The target was the autoproteolytic subunit of translesion error-prone DNA polymerase V from Nitrospinaceae: MSADLELKNSDGRPALVAVEPELSAGSWPVFASNVSAGFPSPADDYIESRIDLNEHLIQHKEATFFLRVQGDSMTGMGILNDDLLVVDRSLPVETGNIVIAAIDGEFTVKQLLIRQGTRILKAAHPAYRDIVIDPEGDLEIWGVVRWAIHKLWP

The starting design was a 93-residue minibinder: MIEELEEYAERLIELVKSGKSDIKELSFLLAVVMQQYIYELDDGEISEEEFDELREALRSVLKEKLEEEDFRRAMDFIERKMSKLRKKLERER

Modelled complex:
Amino acid sequence: MSADLELKNSDGRPALVAVEPELSAGSWPVFASNVSAGFPSPADDYIESRIDLNEHLIQHKEATFFLRVQGDSMTGMGILNDDLLVVDRSLPVETGNIVIAAIDGEFTVKQLLIRQGTRILKAAHPAYRDIVIDPEGDLEIWGVVRWAIHKLWP
Amino acid sequence: MIEELEEYAERLIELVKSGKSDIKELSFLLAVVMQQYIYELDDGEISEEEFDELREALRSVLKEKLEEEDFRRAMDFIERKMSKLRKKLERER
């Protein structure tokens, strides 16, 4: 089942779309070609390894979920509009991690910084301000973002 | 819109019942979906009546398909997030 609930997005708002992945078993060749020196050959002699994308992207299957990004607040970290985020809710949260967070009922993707006990949610775009979390403030972390997958062909 | 929400909620419930997900994850994902509808409500793209229909449809599916304790946990979480977000958006107008 592909149940992508995509909603219209307001400009400038951090929007996330819940995605339920449809996964199939499979592995694919990874070629050992040097792209800068030339193009990969189809010859089997160039196959260095094989990859199962489910195994590659998903470390903790039962703790992994997917969200789609709407907005541009994290472009400085390479997370672009319409990217698919692979999120793991079982990982310990550490400073520097990109997280799915909830503040005032709003879910968003930001970089978590912990400096001298102070928690900060930092956007990766100059148009957005950092959010300093009060020591007793409600901050909920719903998972650590492990991957952002960007589709380049429409 | 309502049909897509109901189908999505039912699929999440199936994942919970099969042990592939849990009520905490279901609650979170549905709250994310409702966040998007709240943005549409705030932007005037749907009416208060249409939003209330979505909210009630979600409540009805969860109440019908979940055990009472799970239903209360999920709806309390979702309603709390929606209430906080709507208040935040009202302050920012």

The site centred on a hydrophobic patch formed by the target's strand residues F65, I100, F107 and W142, bordered by the basic R13 and R89 and the acidic D104, E106, D138 and E140. Binder helix 2 lay across the patch, with F28 at its centre, while helix 4 faced the acidic border with lysines and an arginine. All structures and changes in binding described here were computed predictions, with no laboratory measurement behind them. Each step made one or more swaps in the working design, meaning the best binder up to that point.

## Step 1: E4H and Q35G

Swapping E4H and Q35G together greatly reduced predicted binding. Binder E4, in helix 1, had no steady contact with the target. Binder Q35, in helix 2, had rested against target E106 and F107 and hydrogen-bonded to the F107 backbone. The variant could not be placed reliably, so its contacts were unknown. Q35G was the likelier cause, since glycine removes the bonding side chain and tends to destabilize helices, but the swaps were not separated.

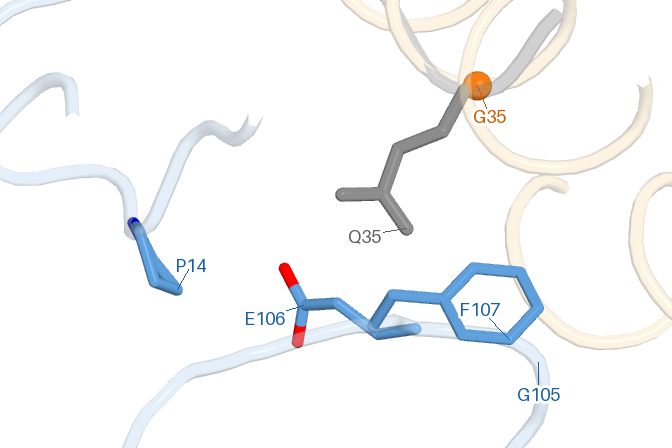
Q35G laid onto the earlier design's pose, with the old side chain in gray, the new residue in orange and target P14, G105, E106 and F107 in blue. Throughout, dashed lines are the polar contacts of just the one model drawn; a bond that most other predictions lack is treated as absent in the text.

## Step 2: K88R

Predicted binding was reduced by K88R in helix 4. The lysine had formed a salt bridge with target E106. Arginine keeps the positive charge but spreads it over a larger, flat group, which may have fitted less well. No dependable pose emerged to test that explanation.

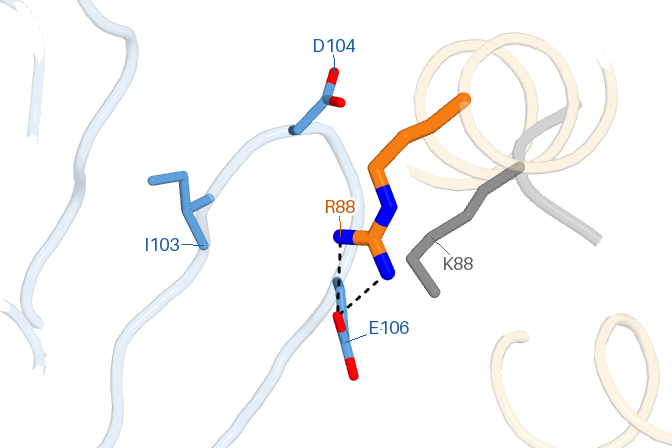
K88R beside target I103, D104 and E106.

## Step 3: D22Y

The loop swap D22Y reduced predicted binding. Binder D22 had paired with target R89 at the border of the site. The variant's placement was uncertain, but a neutral tyrosine cannot form that salt bridge, and its loss was a plausible cause.

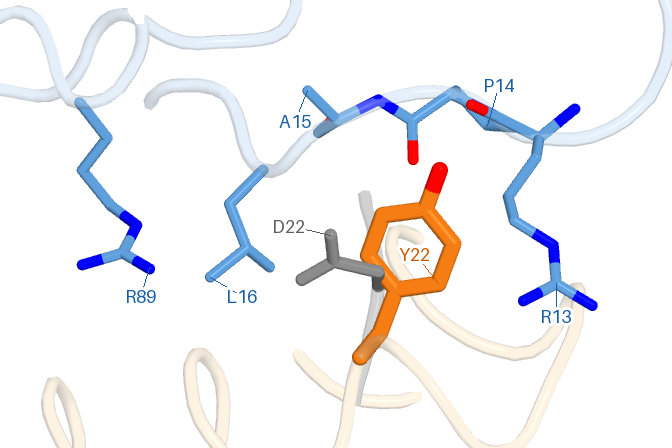
D22Y with target R13, P14, A15, L16 and R89.

## Step 4: E25M and K81L

With E25M in helix 2 and K81L in helix 4, predicted binding was reduced. Binder E25 had touched target F65, while K81 had lain along target G105 and F107 and formed a salt bridge with E140. Both swaps replaced a charge with a hydrophobic side chain, and K81L necessarily gave up the bridge. Without a trustworthy pose or separate variants, the loss could not be assigned to either.

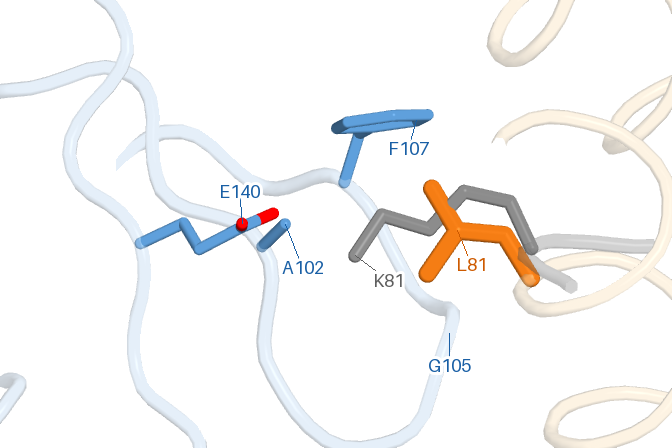
K81L near target A102, G105, F107 and E140.

## Step 5: Q35L

On its own, Q35L sharply reduced predicted binding, and the binder had no well-defined position on the target. Leucine is close to glutamine in size and suits a helix, but its side chain cannot hydrogen-bond to the backbone of target F107. This suggested that the polar amide mattered at binder position 35, since covering a backbone polar group without giving it a partner is usually costly. The glycine of step 1 had lacked the same amide.

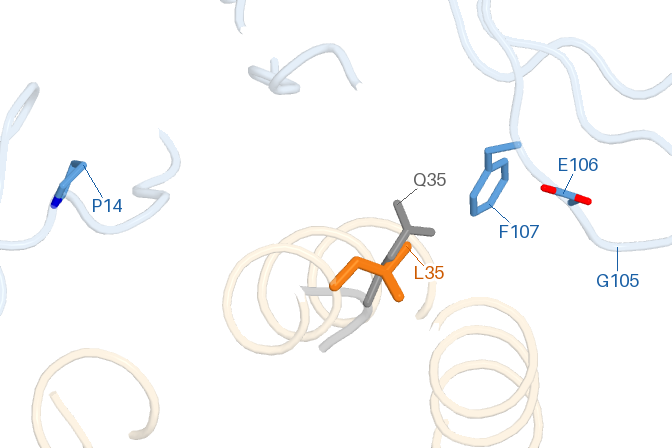
Q35L with target P14, G105, E106 and F107.

## Step 6: E25L and E40D

The helix 2 swaps E25L and E40D greatly improved predicted binding. Where binder E25 had touched target F65, L25 lay against both F65 and R89. Leucine probably suited the aromatic ring better than a carboxylate did, and it could also use the nonpolar stretch of the arginine side chain. Binder position 40 made no steady target contact before or after. The contacts therefore pointed to E25L, although it was not tested alone. Both swaps entered the working design.

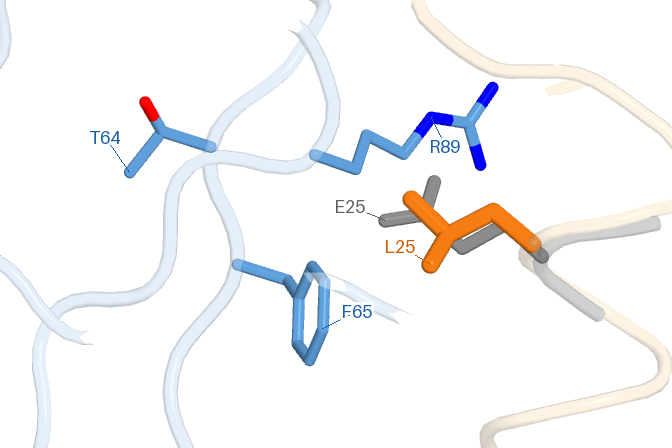
E25L beside target T64, F65 and R89.

## Step 7: Q35W and Y39E

A large reduction in predicted binding followed Q35W and Y39E, a turn apart in helix 2. Binder Q35 had retained its hydrogen bond to the target F107 backbone, and Y39 had contacted target N9, R13 and E106, hydrogen-bonding to E106. The variant gave no reliable pose. Tryptophan may have been too bulky to reproduce the glutamine's bond, and glutamate may have been repelled by target E106, but their effects could not be told apart.

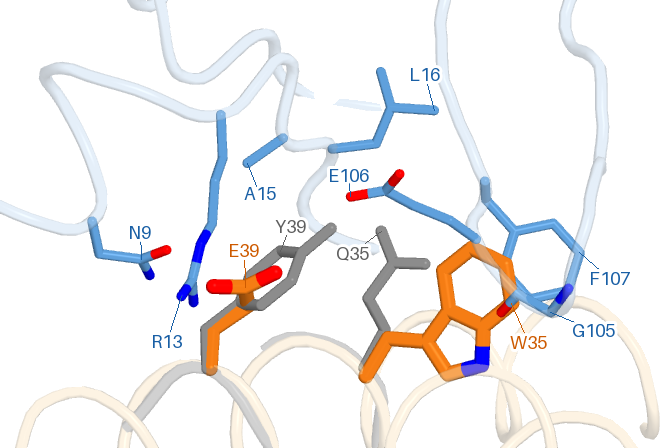
Q35W and Y39E laid onto the earlier design's pose, with target residues including N9, R13, E106 and F107.

## Step 8: D42L and L85K

Predicted binding was strongly reduced by D42L together with L85K. Binder D42, in helix 2, had formed a salt bridge with target R13, and L85, in helix 4, had leaned on target E106. The pair thus removed a charge from an ionic contact and introduced one at a packing contact. Either could have hurt, and the modelled complex was too uncertain to show which.

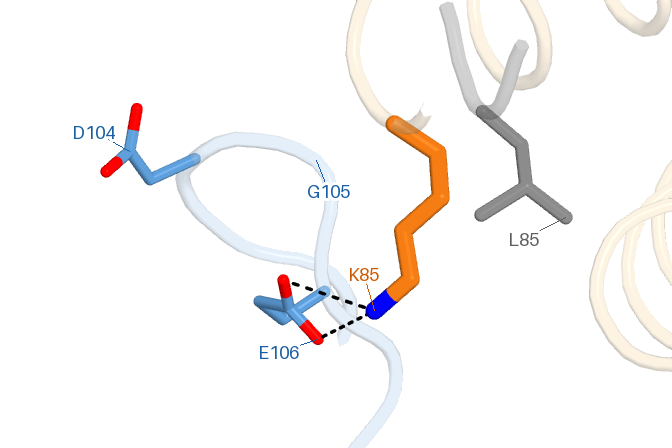
L85K near target D104, G105 and E106.

## Step 9: D40N and K84T

Combining D40N with K84T reduced predicted binding. Binder position 40 again had no lasting contact with the target. In helix 4, T84 kept the lysine's contacts with target D104 and G105 but lost the salt bridge to D138. Elsewhere, binder R11 lost a salt bridge to target E20, and binder L15 moved from target P21 to E20. The missing positive charge at the acidic border was a reasonable explanation, though K84T was not isolated.

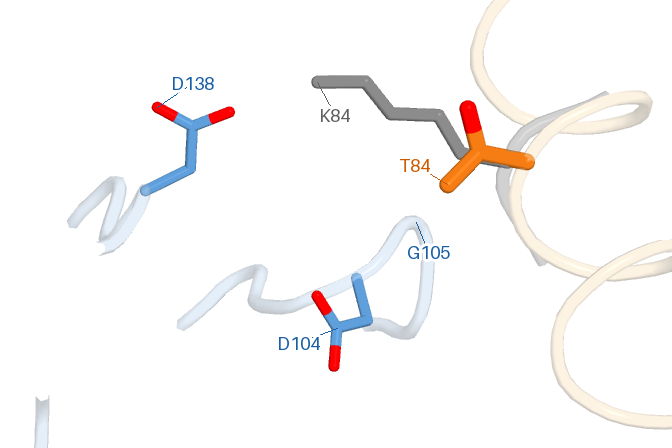
K84T with target D104, G105 and D138.

## Step 10: L85K

Made alone, L85K reduced predicted binding. The lysine still touched target E106 and even gained a salt bridge with it, but it also came close to the like-charged target R13. The pose shifted: binder Q35 and Y39 no longer packed against target E106, while contacts formed elsewhere with target L16 and F65. Repulsion and the disturbance of helix 2 apparently outweighed the new bridge. The reduction was smaller than in step 8, suggesting that D42L had added to the loss there.

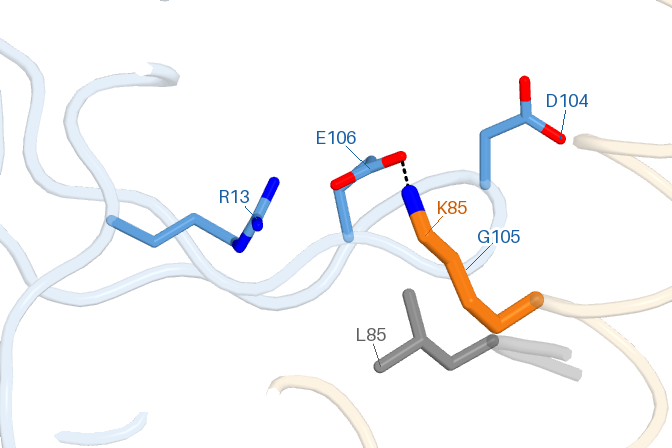
L85K with target R13, D104, G105 and E106.

## Step 11: L25D

The swap L25D greatly reduced predicted binding. Aspartate gave up the leucine's contact with target F65 and formed a salt bridge with target R89. As the pose shifted, binder L29 settled against F65, but binder D22 lost its own bridge to R89 and binder K84 lost its bridge to target D138. The new ion pair seemed merely to displace an existing one, at the cost of hydrophobic contact. This supported the idea that position 25 preferred leucine to an acidic residue.

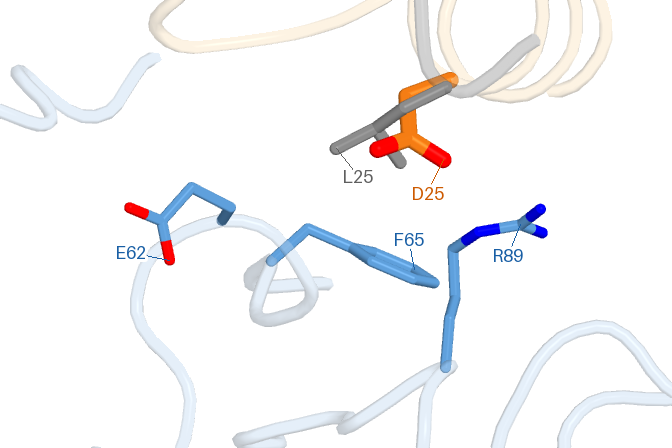
L25D beside target E62, F65 and R89.

## Step 12: L29F and F77Y

Predicted binding was improved by L29F and F77Y. In helix 2, binder L29 had only grazed target A18, F65 and L67, whereas the larger F29 made firm contact with target L16, F65 and L67. In helix 4, Y77 preserved the ring's contacts with target F107 and W142 and added hydrogen bonds to E140 and W142.

The binder shifted, bringing its F28 onto target L67 and its L85 onto target G105, while helix 1 lost contacts with target A18, E20 and P21. Fuller coverage of the hydrophobic patch and a well-partnered hydroxyl at its edge could each have helped, so neither swap could be credited alone. Both were carried forward.

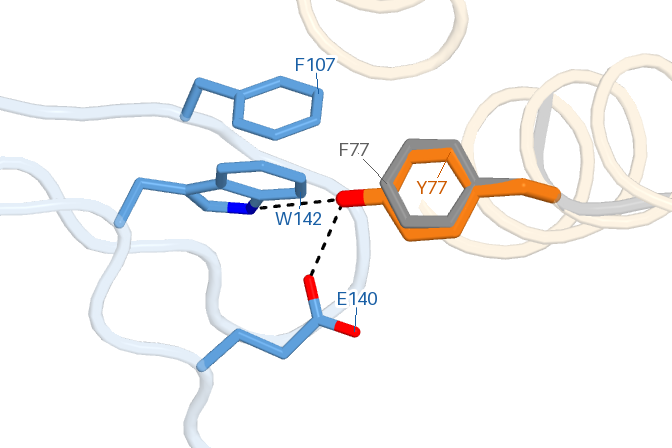
F77Y, with the old binder laid onto the new pose, beside target F107, E140 and W142.

## Step 13: E4H and Q36K

The swaps E4H and Q36K left predicted binding essentially unchanged. Binder position 4 still made no steady contact. Binder Q36 had only brushed target Q70, and K36 brushed target S10, G12 and Q70 in a shifted pose. Both positions appeared peripheral in this design, and the tolerance of E4H here was consistent with Q35G having caused the loss in step 1. Neither swap was kept.

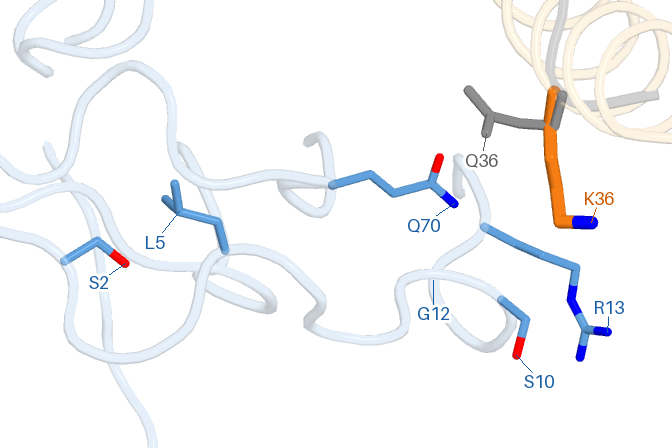
Q36K with target residues including S10, G12, R13 and Q70.

## Step 14: S21R

The loop swap S21R improved predicted binding. Serine had made no steady contact, but arginine formed a salt bridge with target E20 and a hydrogen bond to the backbone of target T64. Its length and charge probably let it reach partners that serine could not, extending the interface with no contact lost elsewhere. S21R joined the working design.

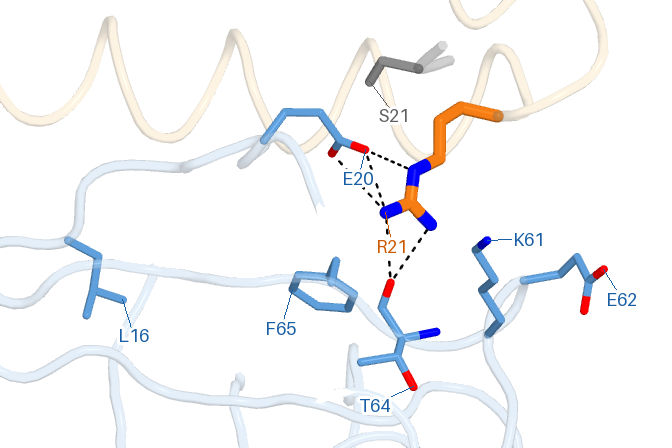
S21R with target residues including E20, E62, T64 and F65.

## Step 15: K81M and K88R

When K81M and K88R were made in helix 4, predicted binding was reduced. Methionine kept the contacts with target G105 and F107 but lost the salt bridge to E140. Binder R88 retained the bridge to target E106 and lay against D104 and E106, while binder L85 lost its contact with E106. Both swaps may have contributed: K88R alone had been unfavorable in step 2, and the other variant lacking a charge at position 81 had fallen short in step 4.

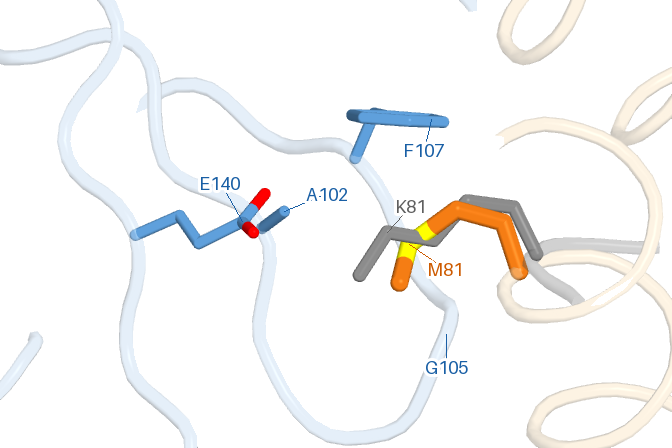
K81M near target A102, G105, F107 and E140.

## Step 16: R11S and L85E

Together, R11S and L85E greatly reduced predicted binding. In helix 1, binder R11 had only marginal contact with target E20, and S11 touched target M1 instead. Binder E85 stayed against target G105 but exchanged the leucine's packing against E106 for a hydrogen bond to its backbone. Binder Y39 also lost its hydrogen bond to E106. A carboxylate beside the acidic border may have unsettled this region, although a contribution from R11S could not be excluded.

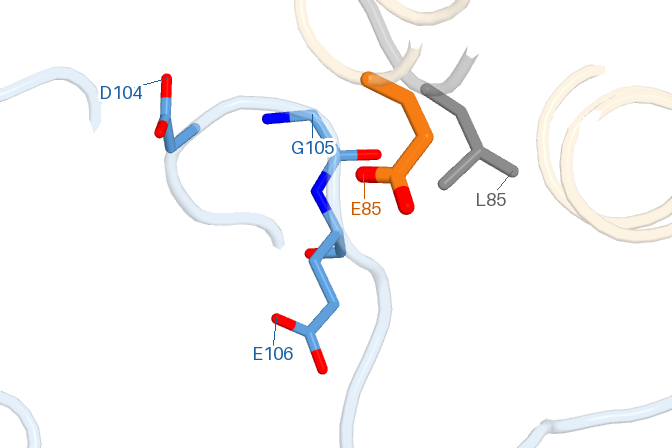
L85E beside target D104, G105 and E106.

## The resulting design and the target's preferences

The best design was the working design from step 14, carrying S21R, E25L, L29F, E40D and F77Y. Its predicted binding was greatly improved over the start, and its interface was modelled with confidence.

Its sequence was: MIEELEEYAERLIELVKSGKRDIKLLSFFLAVVMQQYIYDLDDGEISEEEFDELREALRSVLKEKLEEEDFRRAMDYIERKMSKLRKKLERER

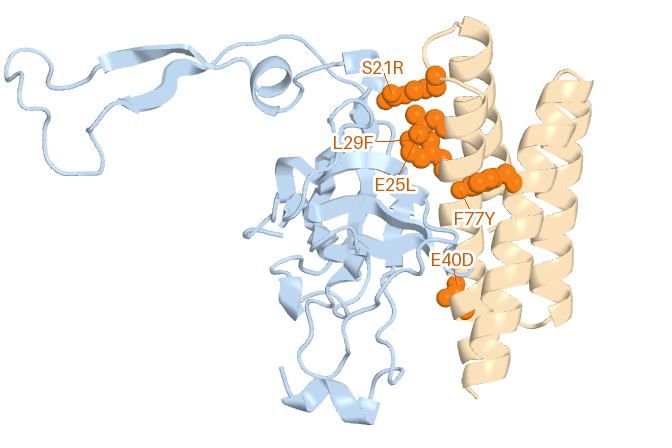
The whole final complex, with the target in pale blue, the binder in pale orange and the side chains that differ from the start as orange spheres.

The predictions favored a hydrophobic face on helix 2 covering the target's strands. Binder F28, A31 and V32 formed its centre, though they were never varied. The favored design extended this face with leucine at 25 and phenylalanine at 29, both against target F65, and placed a tyrosine at 77 where it could both pack and hydrogen-bond. Each of those gains came from a paired swap. Beside this core, the predictions favored keeping glutamine at 35 for its bond to the target F107 backbone, along with tyrosine at 39 and an uncharged leucine at 85 against target E106.

Around the border, they favored complementary charges: binder R21 for target E20, D22 for target R89, D42 and D43 for target R13, and lysines at 81, 84 and 88 for target E140, D138 and E106, respectively. Changes to avoid, by the same predictions, were replacing binder Q35, putting an acid at 25 or a charge at 85, exchanging K88 for arginine, and removing the border charges. An added salt bridge was favored where it reached a free partner, but not where it came at the expense of existing contacts.